The target is a bacterial heme NO-binding domain-containing protein.

Target sequence: MKGAVFTELFDYVEDAHGPEFLQETIDAADLPTKGVYATTGTYPTSEMVSLVSVLSNSSGIAVPDLLRVFGEHLFGRFTVSYPALFEGCDDAFSFLASVENVIHMEVRKLYPDAELPTFETAVHTDTHLQLIYRSRRHMGDLCEGLIRGCLAHFEEEAVITRTTLEESPDSVIKFDIEKQPK

Starting nanobody, numbered sequentially along the chain: QVQLVESGGGLVQTGGSLRLSCAASGRTSIIHTMGWFRQAPGKEREFVSSIFMNIPRTFYANSVKGRFTISRDNAKNTVYLQMNSLKAEDTAVYYCAASDNLIWRPGYIAGFDYWGQGTQVTVSS

This is the structural model for those sequences.
């Protein structure tokens, strides 16, 4: 997981609850990095799990809910940080269908050993997108949040249904995204 | 990007009830927390109540627990504050507030990004 994702989580927590609360969260997570991340560095997903678990314990909010809300925020950050990736995309379905072939290819050019989730587009109509998510990181809730953030960016409403296809060794999840005709 | 409009304020006698409404418009899908703050003349703005839009959690200031109830109608992008057993000390301008974050530490006012213009509540004996 990229250091930029950790720094975005820190900014999100600080904006919501202040710098003292952020420092308490970092301290309680007892991270190997001590909360020091280089934006371009690569770090274990287990440190993200530790941070979110501390937030879950302090708030009483379930880890899946925290990851979904963070994923929504993180997508909003991508639209500011990487506006060129959104050129030529007029809707959420076109953007999401391009992730594997466009966005992941650019990331692999910069980070050849990057361990990225894979996406397969199984259905793509005007009202229904079906994505097959596969990852060793088991971050399906974060992925759902990113999809919700994408829909919010394009000002589209849809129902997202998840079906777990495989839990081990990889997390394999089918996302059905259905929007009403407008 | 998000607009908040309060309604339902007014004059009421001690022991009476009022229901405040806050309608959100614009990019409401990014909103995760909505709530109410109040400010009496010469005092700092204080937390009253908040609710998560997509998680079944509510928060109350100690001074209003048992008397005030916050609720939501997501289809209308609206939150309500039912105020019962009103006291003179409840007299204030009531502000609707919203955040794109989950705010679980009540009273952290800096975490709220969007504000309404306020509605006056006056409790007389």
């Amino acid at each position: 997981m990229k250091g930029a994702v950790f720094t975005e989580l820190f900014d999100y927590v600080e904006d919501a609850h202040g710098p003292e609360f952020l420092q308490e969260t970092i301290d309680a997570a007892d991270l190997p990095t001590k909360g020091v991340y280089a934006t371009t560095g690569t770090y274990p997903t287990s440190e993200m799990v530790s941070l979110v678990s501390v937030l879950s314990n302090s708030s009483g909010i379930a880890v899946p809910d925290l990851l979904r809300v963070f994923g929504e925020h993180l997508f909003g950050r991508f639209t500011v940080s990487y506006p060129a990736l959104f050129e030529g995309c007029d809707d959420a379905f076109s953007f999401l269908a391009s992730v594997e072939n466009v966005i992941h290819m650019e990331v692999r050019k910069l980070y050849p050993d990057a361990e990225l989730p894979t996406f397969e587009t199984a259905v793509h109509t005007d009202t229904h997108l079906q994505l097959i998510y596969r990852s060793r990181r088991h971050m399906g809730d974060l992925c759902e949040g990113l999809i919700r953030g994408c829909l919010a960016h394009f000002e589209e409403e849809a129902v997202i249904t998840r079906t777990t296809l495989e839990e081990s060794p990889d997390s394999v999840i089918k996302f059905d995204i259905e929007k009403q005709p407008k | 990007q998000v607009q908040l409009v309060e309604s339902g304020g007014g004059l009421v006698q001690t022991g009476g009830s009022l229901r405040l409404s806050c309608a959100a418009s614009g990019r409401t899908s990014i909103i995760h927390t909505m709530g109410w703050f109040r400010q009496a003349p010469g005092k700092e703005r204080e937390f009253v109540s908040s609710i998560f839009m997509n998680i079944p959690r509510t928060f109350y200031a100690n001074s209003v627990k048992g008397r005030f109830t916050i609720s939501r109608d997501n289809a209308k992008n609206t939150v309500y504050l039912q105020m019962n057993s009103l006291k003179a000390e409840d007299t204030a301008v009531y502000y609707c507030a919203a955040s794109d974050n989950l705010i679980w530490r009540p009273g952290y006012i800096a975490g709220f990004d969007y504000w309404g213009q306020g509605t006056q509540v006056t409790v007389s004996s």

Every structure and every effect on binding described here is a computed prediction, not a measurement.

With I30L in CDR1 and W104T in CDR3, is the binder predicted to bind more tightly than the parent sequence (the best design so far)?

Result: No; predicted binding is far weaker, and the variant cannot be placed reliably. I30 has no lasting target contact, whereas W104 lies against target H17, F21, L55, S59 and I61. A small threonine probably cannot cover that broad patch, though the two mutations are not separated.

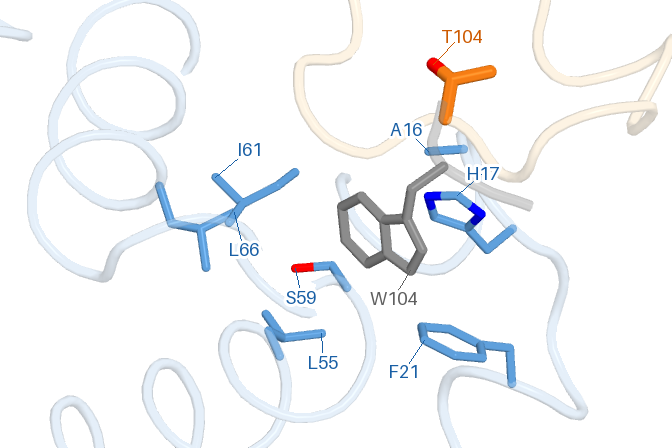
W104T laid onto the parent's pose near target H17, F21, L55 and I61, with the old side chain gray, the new one orange and target residues blue. Each close-up shows one of several predicted models, with close polar atoms joined by dashes; the text counts only contacts that most of the models share.

True or false: L102F with W104L, both in CDR3, is predicted to cost the binder some of its binding.

Result: True, predicted binding is lost. The pose shifts: F102 leaves target I61 for Y12 and E72 while keeping V69, and L104 reaches H17, I61 and L66 but not F21, L55 or S59. Binder H32 also loses its hydrogen bond to target E72. Hydrophobicity alone seems insufficient here, so shape probably matters.

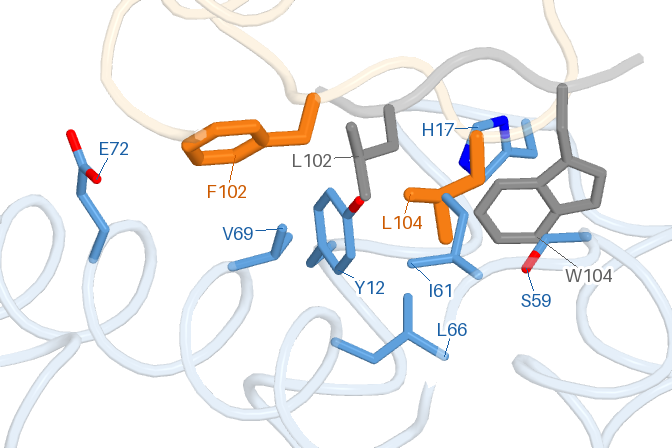
L102F and W104L with target Y12, H17, I61, L66, V69 and E72.

Are the CDR3 mutations N101Y and R105Y together expected to increase affinity?

Result: No; little change is expected, so the parent stays. Y101 trades asparagine's hydrogen bond to target Y12 for one to D15, and adds packing on D15 and H73. Y105 still rests on target H17 and F21 but lacks arginine's bond to the H17 backbone. Gains and losses may cancel.

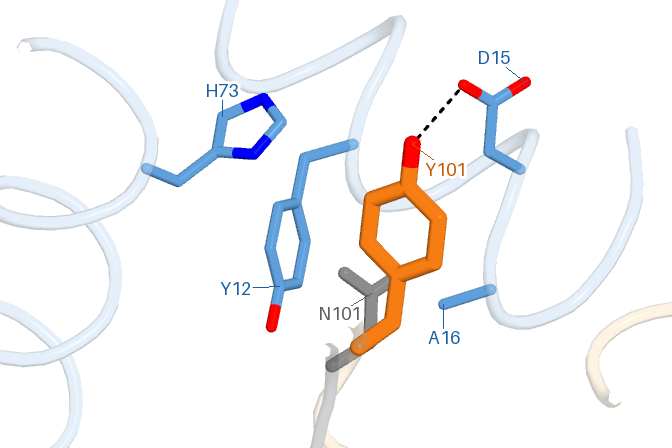
N101Y with target Y12, D15, A16 and H73.

Does the variant with R57K in CDR2 and Y108K in CDR3 bind more tightly in the prediction than the parent sequence?

Result: No, about as tightly, and neither mutation is kept. R57 hydrogen-bonds to the backbone of target S59, while Y108 covers target A16, H17 and G18 and bonds to the G18 backbone. Both lysines only graze the target, which suggests these contacts are dispensable.

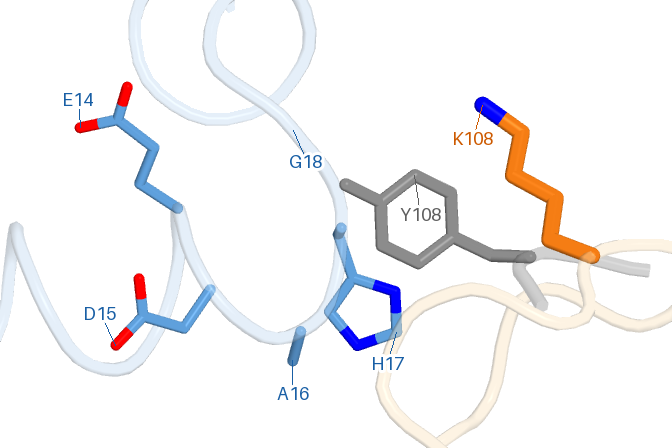
Y108K with target A16, H17 and G18.

Is L102T with I103L, both in CDR3, likely to harm predicted binding?

Result: Yes, likely very harmful; no dependable pose emerges. In the parent, L102 sits against target I61 and V69 and bonds through its backbone to H17, while I103 touches target A16. Shorter, polar threonine may suit that nonpolar surface poorly, but the altered branching at 103 could contribute.

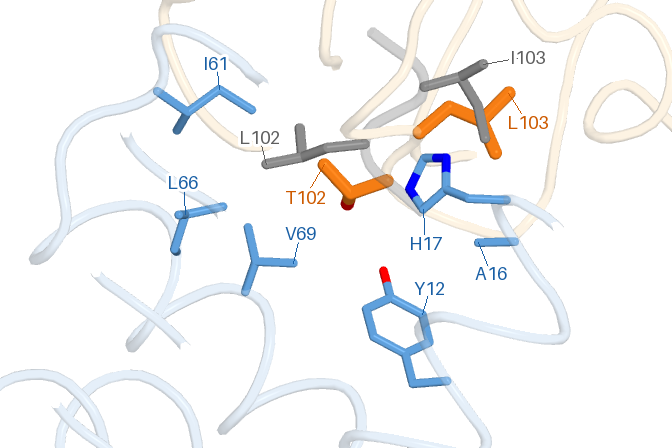
L102T and I103L with target A16, H17, I61 and V69.

With R27Y in CDR1 and N54R in CDR2, is the binder predicted to bind more tightly than the parent sequence?

Result: Yes, predicted binding is tighter, and this variant becomes the parent. N54 has no lasting contact, but the long, positive R54 forms a salt bridge with target E72. Y27 gives up a hydrogen bond to the backbone of target A152 and leans on E155. The charge pair is a plausible cause, though this step does not isolate it.

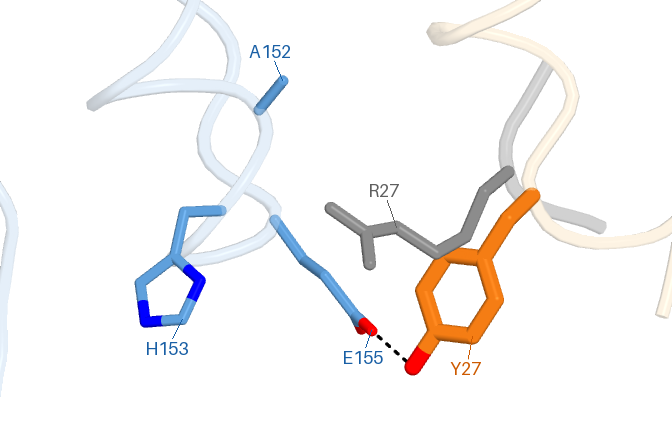
R27Y with target A152, H153 and E155.

True or false: L102Y with Y108F, both in CDR3, is predicted to cost the binder some of its binding.

Result: True, much of the predicted binding is lost, along with any reliable pose. Y108F removes only a hydroxyl, at a position that tolerated lysine. Suspicion therefore falls on L102Y, whose ring may be too bulky for leucine's place beside target V69.

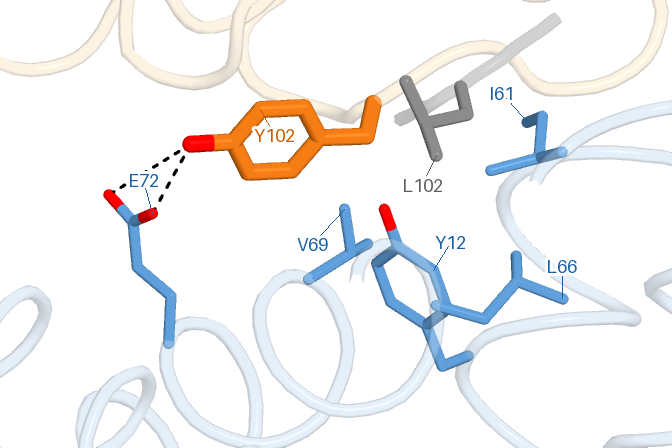
L102Y with target Y12, I61, L66, V69 and E72.

Are H32Q in CDR1 and R57K in CDR2 together expected to increase affinity?

Result: No; a decrease is expected. Q32 keeps histidine's hydrogen bond to target E72 but loses its packing on V69. K57 again gives up the bond to target S59, and binder Y27 leaves target E155. Since R57K was tolerated earlier, the missing histidine ring is the likelier cause.

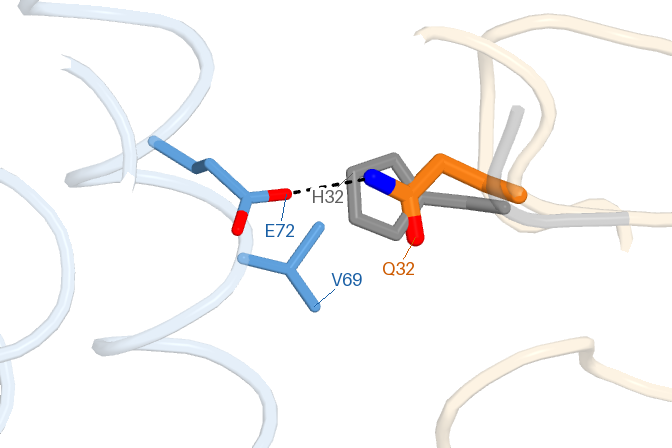
H32Q with target V69 and E72.

Does the variant with R54N in CDR2 and W104I in CDR3 bind more tightly in the prediction than the parent sequence?

Result: No, far less tightly, with no trustworthy pose. R54N removes the salt bridge to target E72, but the starting design had a pose without it. That points to W104I, as isoleucine probably cannot span target H17, F21, L55, S59 and I61 as the indole ring does.

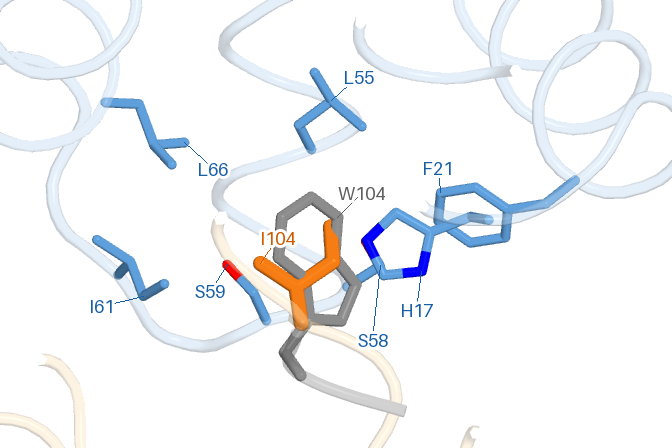
W104I with target H17, F21, L55, S59 and I61.

Is Y27N in CDR1 with I55K in CDR2 likely to harm predicted binding?

Result: Yes, likely very harmful; the binder finds no convincing placement. In the parent, Y27 rests on target E155 and I55 on target D65. Lysine might seem a natural partner for aspartate, but compact nonpolar packing may matter more there. Either mutation could be responsible.

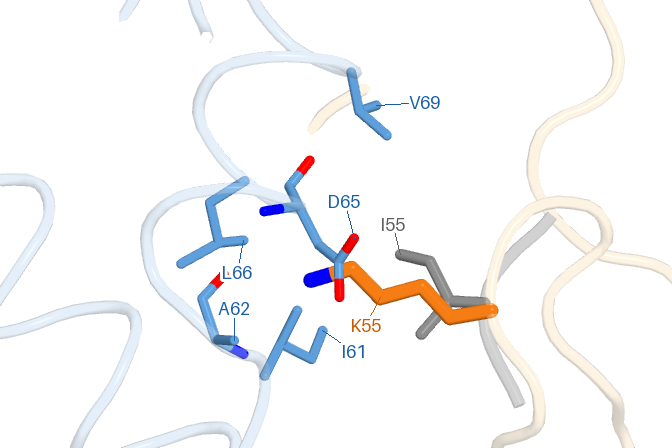
I55K laid onto the parent's pose near target I61, D65, L66 and V69.

With D100M and W104E in CDR3, is the binder predicted to bind more tightly than the parent sequence?

Result: No; predicted binding is far weaker, and the pose is uncertain. D100 only brushes target Y12, so it has little contact to lose. W104E is the likelier problem, since it replaces a large ring with a negative charge where the target presents nonpolar F21, L55 and I61.

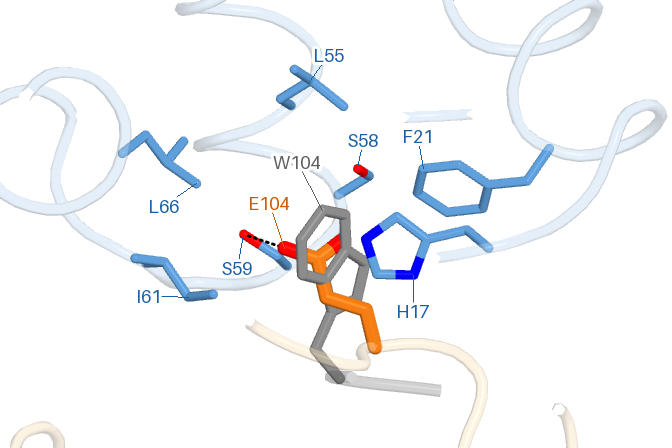
W104E with target H17, F21, L55 and I61.

True or false: R57K in CDR2 with N101Y in CDR3 is predicted to cost the binder some of its binding.

Result: False; it gains predicted binding and becomes the parent. Y101 keeps asparagine's packing on target Y12 and A16, and adds packing and a hydrogen bond at D15. K57 swaps the bond to target S59 for contact with G60, while binder W104 gains a hydrogen bond to target S58 and leaves I61. Each mutation appeared earlier in a neutral pair, so the benefit seems to depend on context.

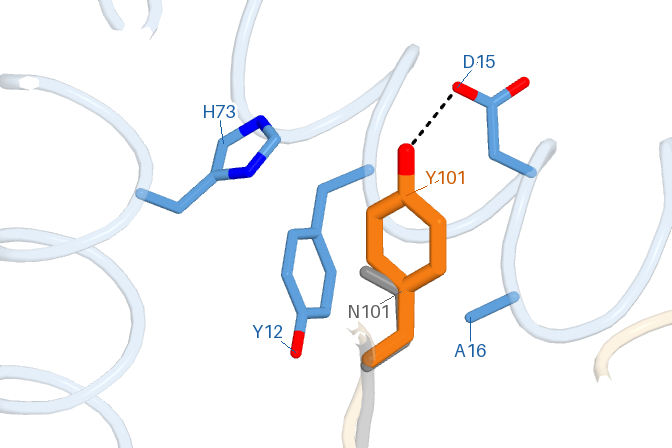
N101Y with target Y12, D15, A16 and H73.

Are the CDR3 mutations I103T and Y108S together expected to increase affinity?

Result: No; a large decrease is expected, and no pose is well defined. In the parent, I103 touches target A16, and Y108 covers target A16, H17 and G18. Both replacements are smaller and more polar. The earlier tolerance of K108 points tentatively to I103T, though the losses may compound.

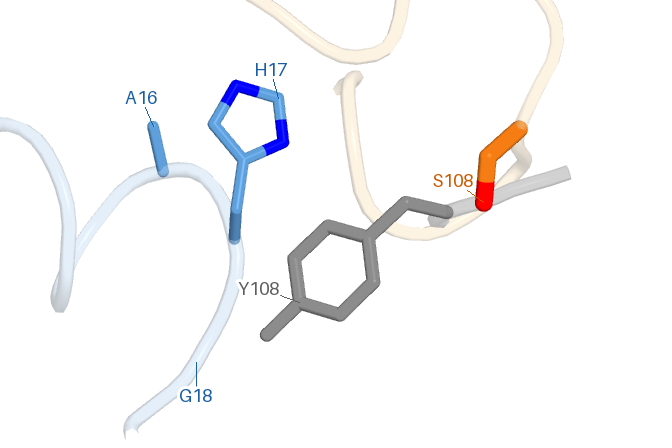
Y108S with target A16, H17 and G18.

Does the variant with D100E and F112W in CDR3 bind more tightly in the prediction than the parent sequence?

Result: Yes, more tightly, and it becomes the parent. E100 grazes target Y12 just as D100 does, and neither ring at 112 makes lasting target contact. Binder R105 even loses its hydrogen bond to the backbone of target H17. The contacts do not explain this gain.

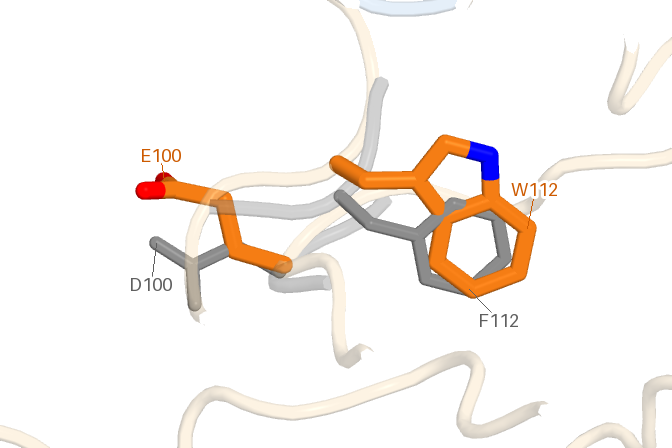
D100E and F112W, with no target residue close enough to be drawn.

Is Y101D with R105P, both in CDR3, likely to harm predicted binding?

Result: Yes, likely very harmful. D101 still touches target Y12 and A16 but loses both packing and hydrogen bonding at D15, whose like charge may repel it. P105 gives up arginine's contacts with target H17 and F21 and may distort the loop. Their separate effects are unknown.

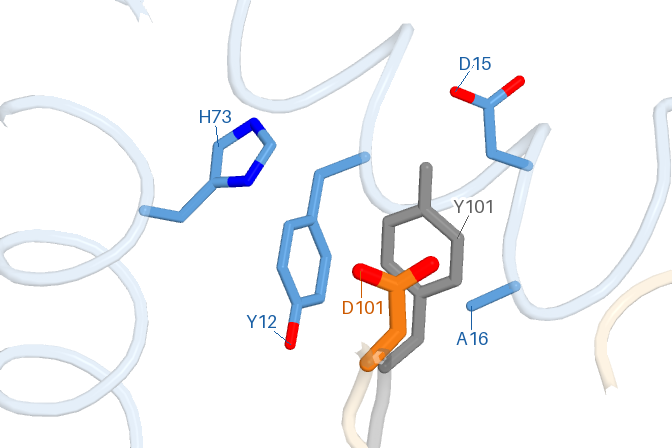
Y101D with target Y12, D15, A16 and H73.

The best design carries R27Y, N54R, R57K, D100E, N101Y and F112W. It has a confidently modelled interface and is predicted to bind far better than the starting nanobody.

Final sequence: QVQLVESGGGLVQTGGSLRLSCAASGYTSIIHTMGWFRQAPGKEREFVSSIFMRIPKTFYANSVKGRFTISRDNAKNTVYLQMNSLKAEDTAVYYCAASEYLIWRPGYIAGWDYWGQGTQVTVSS

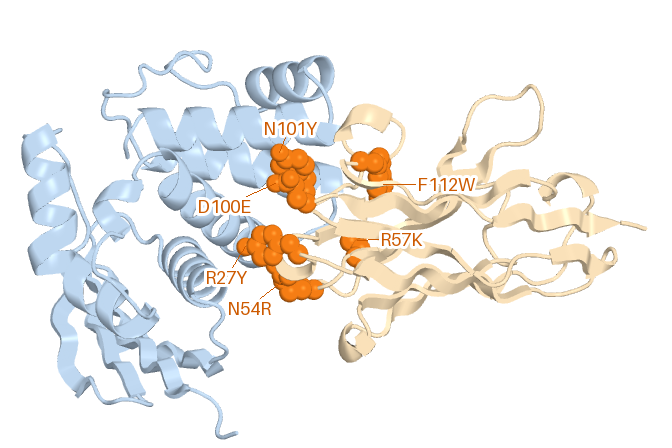
The final complex, with the target pale blue, the binder pale orange and side chains that differ from the start as orange spheres.

The predictions favor a binder whose CDR3 carries the interface, with tryptophan at 104 against target H17, F21, L55 and S59, leucine at 102 against V69, and isoleucine at 103 against A16 and H17. Every variant altering one of these positions fares worse, although each also carries a second mutation. Tyrosine at 101 suits target Y12, D15 and A16, and a long or aromatic side chain at 105 covers H17 and F21.

Around this core, the predictions favor arginine at binder position 54 opposite target E72, histidine at 32 against V69 and isoleucine at 55 against D65. Position 57 accepts arginine or lysine, and 108 can tolerate lysine. E100 and W112 are favored as a pair, for reasons the contacts do not reveal. The changes to avoid are smaller or charged residues at 104, aromatic or polar ones at 102, and the paired changes that bring threonine to 103, lysine to 55, or aspartate to 101 with proline at 105.